Interface changes in an antibody Fv designed against an endonuclease

The target was an endonuclease from unclassified Verrucomicrobiota.

Target sequence: MFHVYVLRSSKNGRRYIGSCQNIADRVRQHNNGVSKATRPGIPWSFIHTETFSTRAEAVRKEQYFKTGRGRDELNRLYW

Starting Fv, with VH and VL each numbered sequentially: VH: EVQLVESGAEVKKPGASVKVSCKASGYTFTDHRITWVRQAPGQGLEWMGWISPFSGNTNYAQRLQGRVTMTTDTSTSTAYMELRSLRSDDTAVYYCARYRFLLDGEIIKYLDPWGQGTLVTVSS VL: DIQMTQSPSSLSASVGDRVTITCRASQSVYNFVNWYQQKPGKAPKLLISAASRLQSGVPSRFSGSGSGTDFTLTISSLQPDDFATYYCQQMLLEPWTFGQGTKLEIK

Structure prediction before any mutation:
């Protein structure tokens, strides 16, 4: 199973969008400072996840959430 | 008051299809996903999938992939769930529920409210 | 898929008793666990979200606790209105799975 996830920083309010096979490990890695892109916003929490049976589906959804329309969808869901 | 009102009970034969409706009121329909959950008689709750009224995106339970279609009509604030190729073990009460997400110091996700349920009976 | 295992499957209790129902996830779900109450012929009603957050209008005798894999719903002093079936649910990863339910009956 492949997961798309959206994180929100409690420090600066930014969003981070990614995909992975192990959600718990990936968020722990971000909060431990392993990834340069997310280090300034530690700590991070999940605001959204979606699960797919294929990597291609997850990657496509990740790219969608990075578009203006995908961002608008996330805003509507989480308000 | 937020409400989800479902269509009436249905009796079907094996091989037929059923389409259950779920009319939402009291909130902005496109702001929240609609989730479908079913419950066979005397059994627990089974997640079927969800649909985003905003984008039309869906996610279906793998067991139902190929037999289920979820749609919405934003002009009437109504969600639909169609289940095809019905079998006797599809006999269940079919619920719609509003997916909620809140950011209130923490991430909160739940299903509230639920529709009253639609009994679908599949018998020969 | 994440399995949610409730214990016990059923129990009998008297008005005024303290009741504890547990739910165990097959992997960590953090605090993304909800508890629902269902009475015969009715839709589930949300009681607890985020493992421990009491929903508006739910009596304070209901409480939830836990994180990770182990979660508990507690009714501190059982009332007649509380005889129902209770379900836990995880919402970390799809499919959003429910526990098998715990039927609470009057003794």
């Amino acid at each position: 199973m492949f997961h798309v996830y959206v994180l929100r920083s409690s420090k600066n309010g930014r969003r981070y969008i990614g995909s992975c096979q192990n959600i718990a490990d990936r968020v722990r890695q971000h909060n431990n400072g392993v990834s340069k892109a997310t280090r300034p916003g530690i700590p991070w929490s999940f605001i959204h996840t979606e699960t797919f049976s294929t990597r291609a589906e997850a990657v496509r959804k990740e790219q969608y959430f990075k578009t203006g329309r995908g961002r608008d969808e996330l805003n509507r869901l989480y308000w | 008051e937020v409400q989800l009102v479902e269509s009436g009970a249905e009796v079907k034969k094996p091989g037929a299809s059923v389409k259950v409706s779920c009319k939402a009121s009291g909130y902005t329909f496109t702001d929240h996903r609609i989730t479908w959950v079913r419950q066979a008689p005397g059994q627990g709750l089974e997640w079927m999938g969800w649909i985003s009224p905003f984008s039309g995106n869906t996610n279906y339970a793998q067991r139902l992939q190929g037999r289920v279609t979820m749609t919405t009509d934003t002009s009437t604030s109504t969600a639909y769930m169609e289940l095809r190729s019905l079998r006797s073990d599809d006999t269940a009460v079919y619920y719609c529920a509003r997916y909620r997400f809140l950011l209130d110091g923490e991430i909160i996700k739940y299903l509230d409210p639920w529709g009253q349920g639609t009994l679908v009976t599949v018998s020969s | 898929d994440i399995q949610m295992t409730q214990s016990p499957s059923s129990l009998s209790a008297s008005v005024g008793d303290r009741v504890t129902i547990t739910c165990r996830a097959s992997q960590s779900v953090y605090n993304f666990v909800n508890w629902y109450q269902q009475k015969p012929g009715k839709a589930p009603k949300l009681l607890i979200s985020a493992a421990s957050r009491l929903q508006s209008g739910v009596p304070s005798r209901f409480s939830g606790s836990g994180s990770g894999t182990d979660f508990t719903l507690t009714i501190s002093s059982l009332q007649p209105d509380d005889f129902a079936t209770y379900y836990c649910q995880q919402m970390l990863l799809e499919p959003w799975t429910f526990g098998q339910g715990t039927k609470l009956e009057i003794k």

All structures and binding effects reported here were computed, not measured.

1. VH F54K + VL L93R + VL E94D sharply lowered predicted affinity, leaving the starting Fv as the incumbent. VH F54 had rested against target helix residues D72, E73 and R76, VL L93 against target H3 and I23, and VL E94 had hydrogen-bonded to target T51. Replacing two hydrophobic side chains with charged ones may have been costly, but the variant gave no reliable pose to examine.

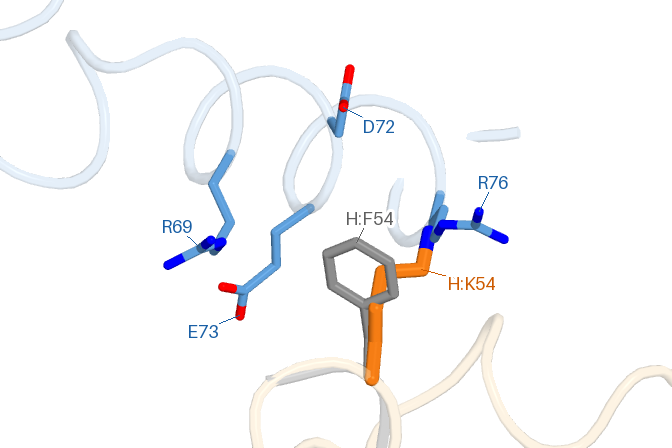
VH F54K overlaid on the earlier pose near target D72, E73 and R76, with the old side chain gray, the new one orange and target residues blue. Throughout, dashed lines are the polar contacts of just the one model drawn; the text goes by what most predictions agree on, which may be fewer bonds.

2. In silico, the affinity of the VH F101L design declined steeply relative to the incumbent. The phenylalanine, in CDR-H3, had packed against target I47 and Y78. The leucine variant could not be placed with confidence, so the contacts offered no explanation.

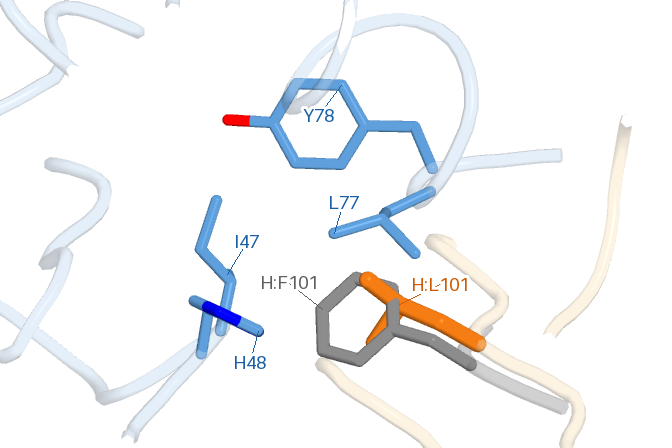
VH F101L with target I47, H48, L77 and Y78.

3. The VH D31N + VL L93F design was predicted to engage the target far less strongly than the incumbent did. Asparagine removed the charge behind a salt bridge to target R76, while phenylalanine added bulk where leucine had met target H3 and I23. No dependable complex emerged, and either change could have been responsible.

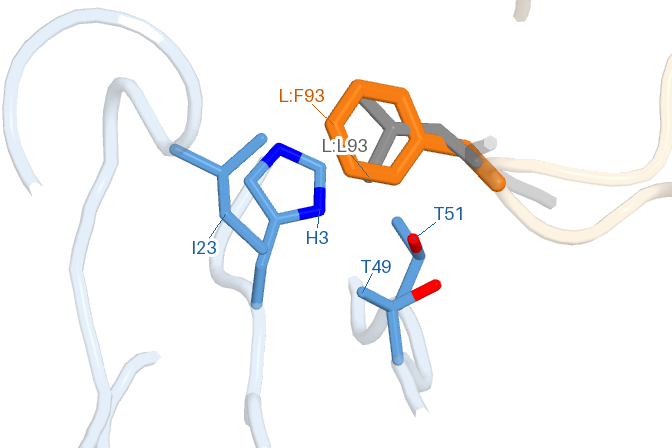
VL L93F beside target H3, I23, T49 and T51.

4. VH F101I + VH L103F + VL L93N was expected to bind much more weakly than the incumbent. The changes reshaped the CDR-H3 side chains facing target I47, Y78 and R8, and made the VL residue beside target I23 polar. The binding mode was uncertain, and the effects could not be separated.

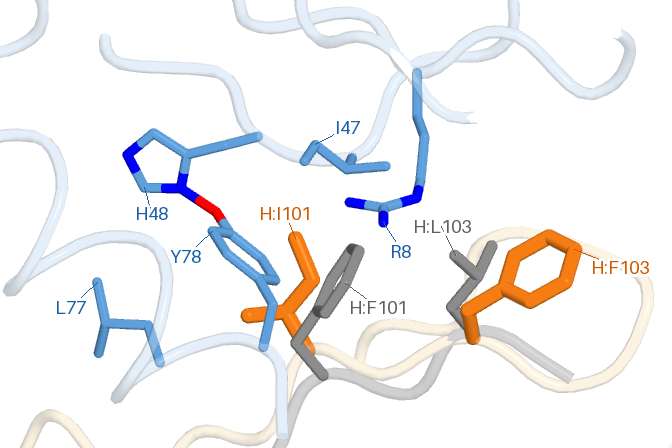
VH F101I + VH L103F overlaid on the earlier pose near target R8, I47 and Y78.

5. Following VH S55Y + VH F101L + VL E94D, the modelled complex showed greatly improved binding, and this design became the incumbent. In CDR-H2, VH S55 had hydrogen-bonded to target E73. The larger tyrosine lay across target R69, D72 and E73, hydrogen-bonding to D72 and, through its backbone, to R69. VH L101 reached target L77 as well as I47 and Y78. The shorter VL D94 kept the backbone-mediated bonds with target T51, added another hydrogen bond to it, and packed against E50 and T51. Elsewhere, VH K109 engaged target I47 and VH W50 met target H48, while VH D31 lost its salt bridge and VH F54 retained only target R76. No single change could be credited, although design 2 suggested that VH L101 depended on one or both accompanying changes.

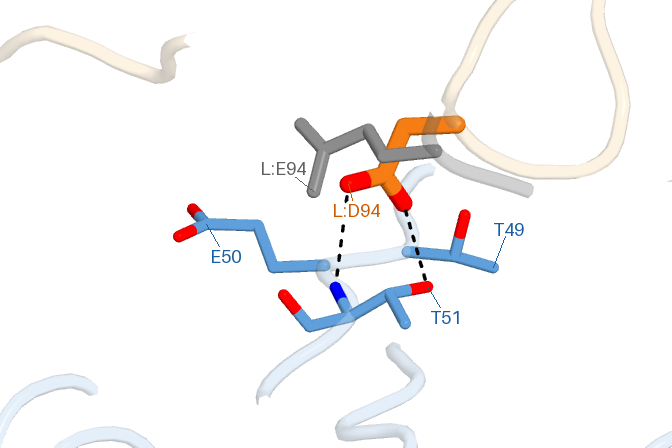
VL E94D with target T49, E50 and T51.

6. VH F54T + VH Y55G + VH L101F versus the incumbent gave the incumbent a large advantage in predicted binding. Threonine still touched target R76, but glycine made no stable contact where tyrosine had covered the helix, and phenylalanine at VH 101 gave up target L77. The missing tyrosine was a plausible cause, though it was not isolated.

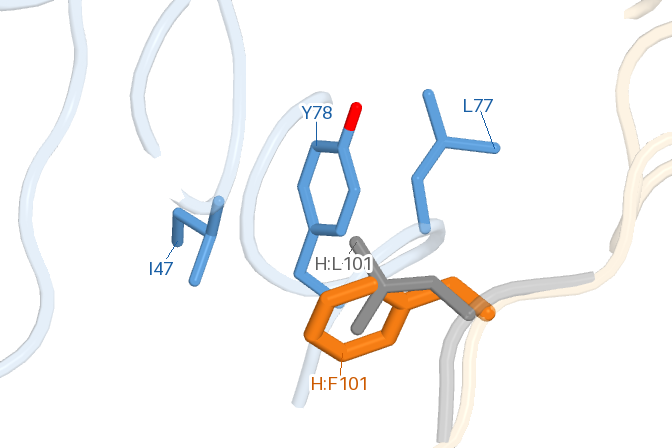
VH L101F beside target I47, L77 and Y78.

7. VH L101I lowered computed affinity, and the incumbent stood. Isoleucine contacted the same target residues, I47, L77 and Y78, but VH L103 lost target R8 and Y78, and VH I107 lost target S45. Branching closer to the backbone may have shifted the rest of CDR-H3.

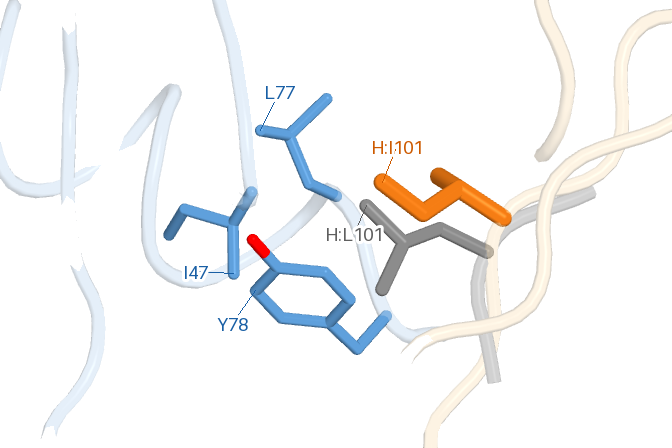
VH L101I with target I47, L77 and Y78.

8. In silico, the affinity of VH F54K + VH Y55S fell far below that of the incumbent. Lysine still met target R76 but brought a like charge close to it. Serine only grazed target R69 and E73, without the bond to D72, and VH W50, L103 and I107 also shed contacts. Repulsion and reduced helix coverage may both have contributed.

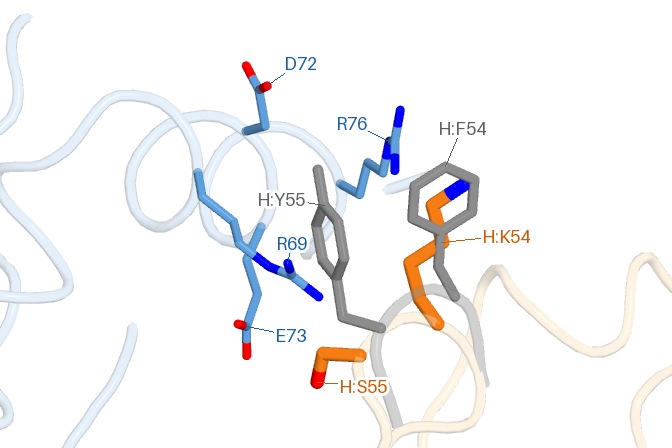
VH F54K + VH Y55S beside target R69, D72, E73 and R76.

9. The VH K109H design was predicted to engage the target more strongly than the incumbent did, and replaced it. This CDR-H3 position stayed against target I47, while its hydrogen bond moved from the backbone of I47 to that of F46. VH I107 also gained packing with target F46. The compact, less flexible histidine may have seated the loop better along this strand.

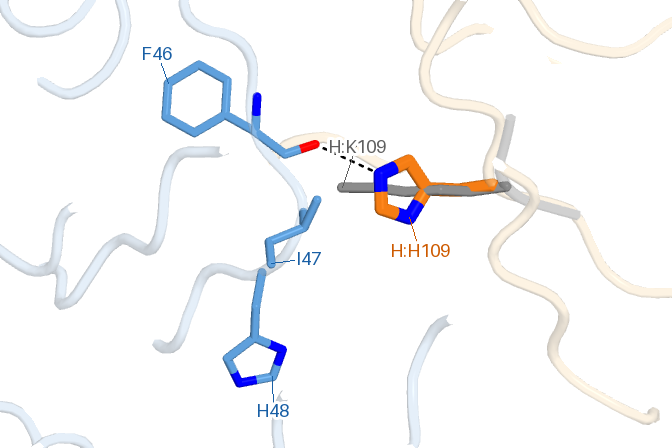
VH K109H with target F46, I47 and H48.

10. VL L93W was expected to show much weaker binding than the incumbent. In CDR-L3, leucine had fitted against target H3, I23 and T49, whereas tryptophan exchanged H3 for F46. Hydrogen bonds from VL Y30 to the target A24 backbone and from VL D94 to target T51 were lost, suggesting that the bulky ring displaced its neighbours.

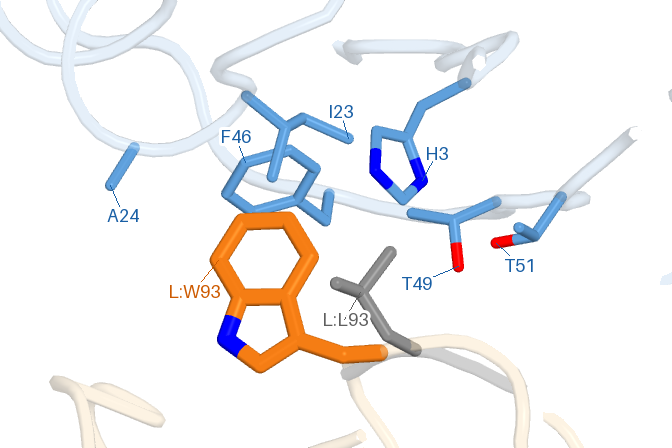
VL L93W among target H3, I23, F46 and T49.

11. Following VL L93F, the modelled complex showed impaired binding, and the change was discarded. Phenylalanine kept target I23 but lost H3 and T49, and VL Y30 lost target V27. Together with design 10, this implied that the site suited leucine's shape better than an aromatic ring.

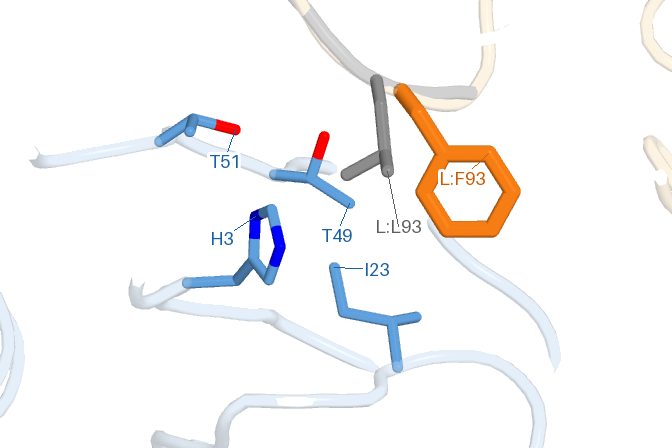
VL L93F with target H3, I23, T49 and T51.

12. Between VH Y55W + VH L103S + VH I107L and the incumbent, predicted binding heavily favored the incumbent. Tryptophan replaced the tyrosine bonded to target D72, serine shortened the side chain lying against target R8 and Y78, and leucine altered the branching beside target S45, F46 and I47. No trustworthy pose showed which mattered.

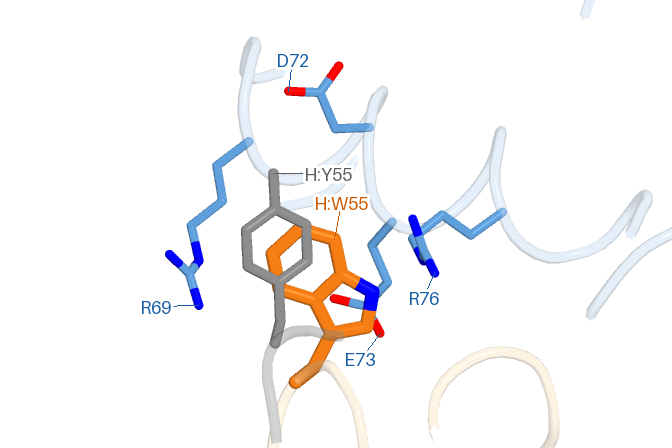
VH Y55W beside target R69, D72, E73 and R76.

13. VH Y55S + VL L92K greatly reduced predicted affinity and was not kept. Serine removed the ring covering the target helix. Lysine introduced a charge where leucine had packed against target F46 and bonded through its backbone to target T49. Both changes plausibly cost packing, but the variant's position on the target was unresolved.

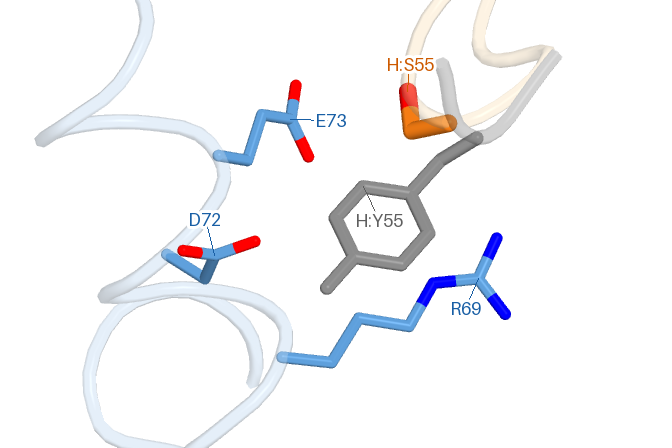
VH Y55S overlaid on the earlier pose near target R69, D72 and E73.

14. The computed affinity of VH H109A + VL Y30M + VL L92D dropped steeply relative to the incumbent. All three original residues had contacted target F46, the histidine by bonding to its backbone and the others by packing. Removing two rings and adding a carboxylate probably suited this hydrophobic patch poorly, though no reliable complex was available to check.

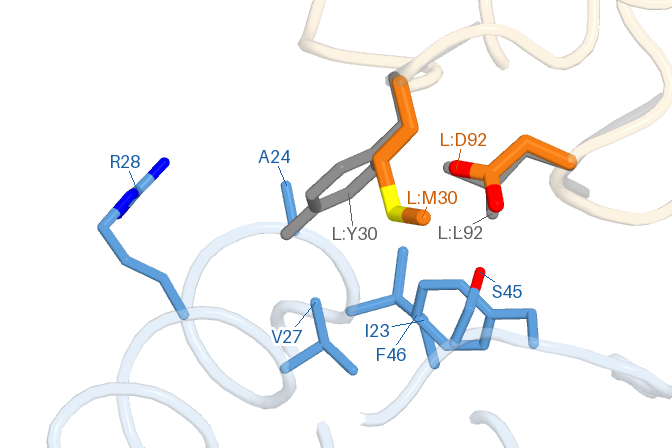
VL Y30M + VL L92D overlaid on the earlier pose near target I23, A24, V27 and F46.

15. The VH N57F design was modelled as engaging the target less strongly than the incumbent did. In CDR-H2, asparagine had hydrogen-bonded to target E73, whereas phenylalanine lay against target Y64, R69 and E73. The broader contact apparently did not compensate for depriving the carboxylate of a polar partner.

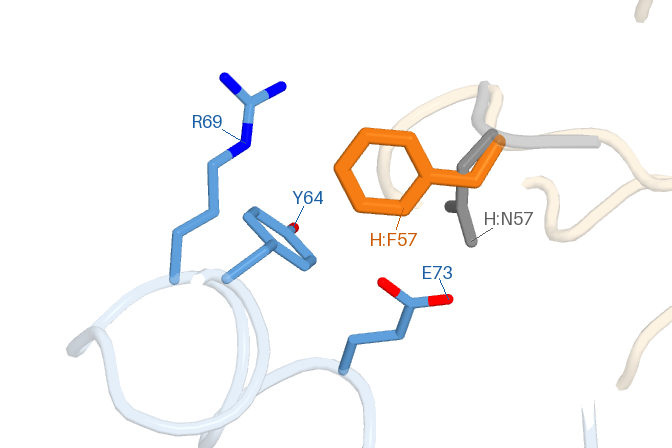
VH N57F with target Y64, R69 and E73.

16. VL S28T + VL Y30F was expected to bind more strongly than the incumbent, and both CDR-L1 changes were kept. Threonine, like serine, only brushed target A24. Phenylalanine lost the hydrogen bond to the target A24 backbone but preserved packing with A24, V27 and F46, while VL L92 gained target I23. The tyrosine hydroxyl therefore appeared dispensable, although neither change was tested alone.

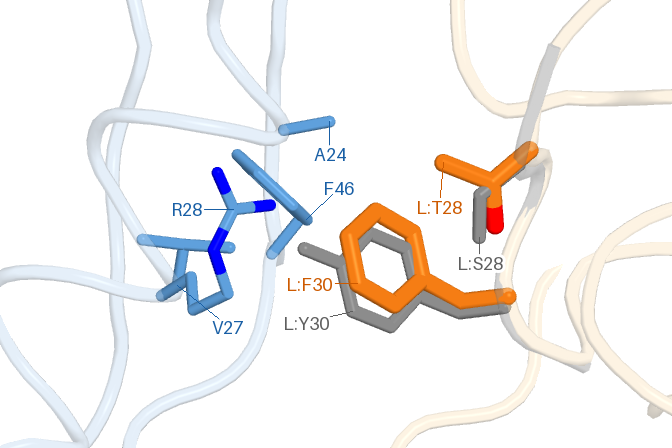
VL S28T + VL Y30F beside target A24, V27, R28 and F46.

Design 16 was the best overall, with a confidently modelled interface and far better predicted binding than the starting Fv. It carried VH S55Y + VH F101L + VH K109H + VL S28T + VL Y30F + VL E94D.

Final Fv: VH: EVQLVESGAEVKKPGASVKVSCKASGYTFTDHRITWVRQAPGQGLEWMGWISPFYGNTNYAQRLQGRVTMTTDTSTSTAYMELRSLRSDDTAVYYCARYRLLLDGEIIHYLDPWGQGTLVTVSS VL: DIQMTQSPSSLSASVGDRVTITCRASQTVFNFVNWYQQKPGKAPKLLISAASRLQSGVPSRFSGSGSGTDFTLTISSLQPDDFATYYCQQMLLDPWTFGQGTKLEIK

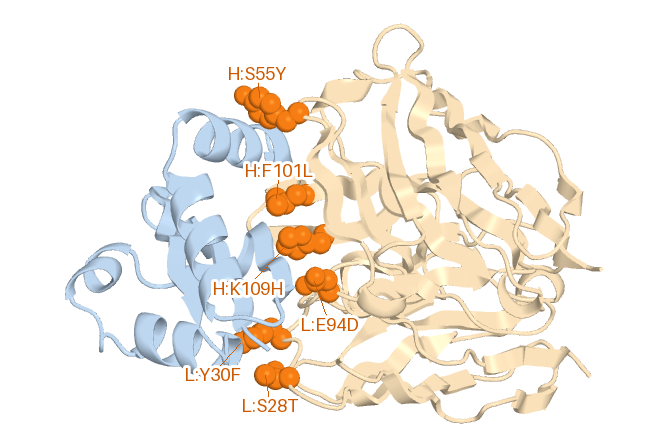
The whole final complex, with the target pale blue, the binder pale orange and side chains that differ from the start as orange spheres.

The predictions favored a binder covering three areas of the target. Along the charged helix from target R69 to R76, they favored aromatic packing from VH F54 and Y55, hydrogen bonds from VH Y55 and N57, and a retained salt bridge from VH R33 to target E73. Around target F46, I47, L77 and Y78, they favored aliphatic side chains at VH 101, 103 and 107 and a compact hydrogen-bonding histidine at VH 109, although leucine at VH 101 fared well only alongside VH Y55 and VL D94. Across target I23 to V27 and the adjacent strand, they favored an aromatic ring at VL 30, leucines at VL 92 and 93, and aspartate at VL 94 bonding to target T51.

Single changes argued against aromatic residues at VL 93, isoleucine at VH 101 and phenylalanine at VH 57. Less directly, combined changes argued against small residues at VH 55 and charges at VH 54, VL 92 or VL 93.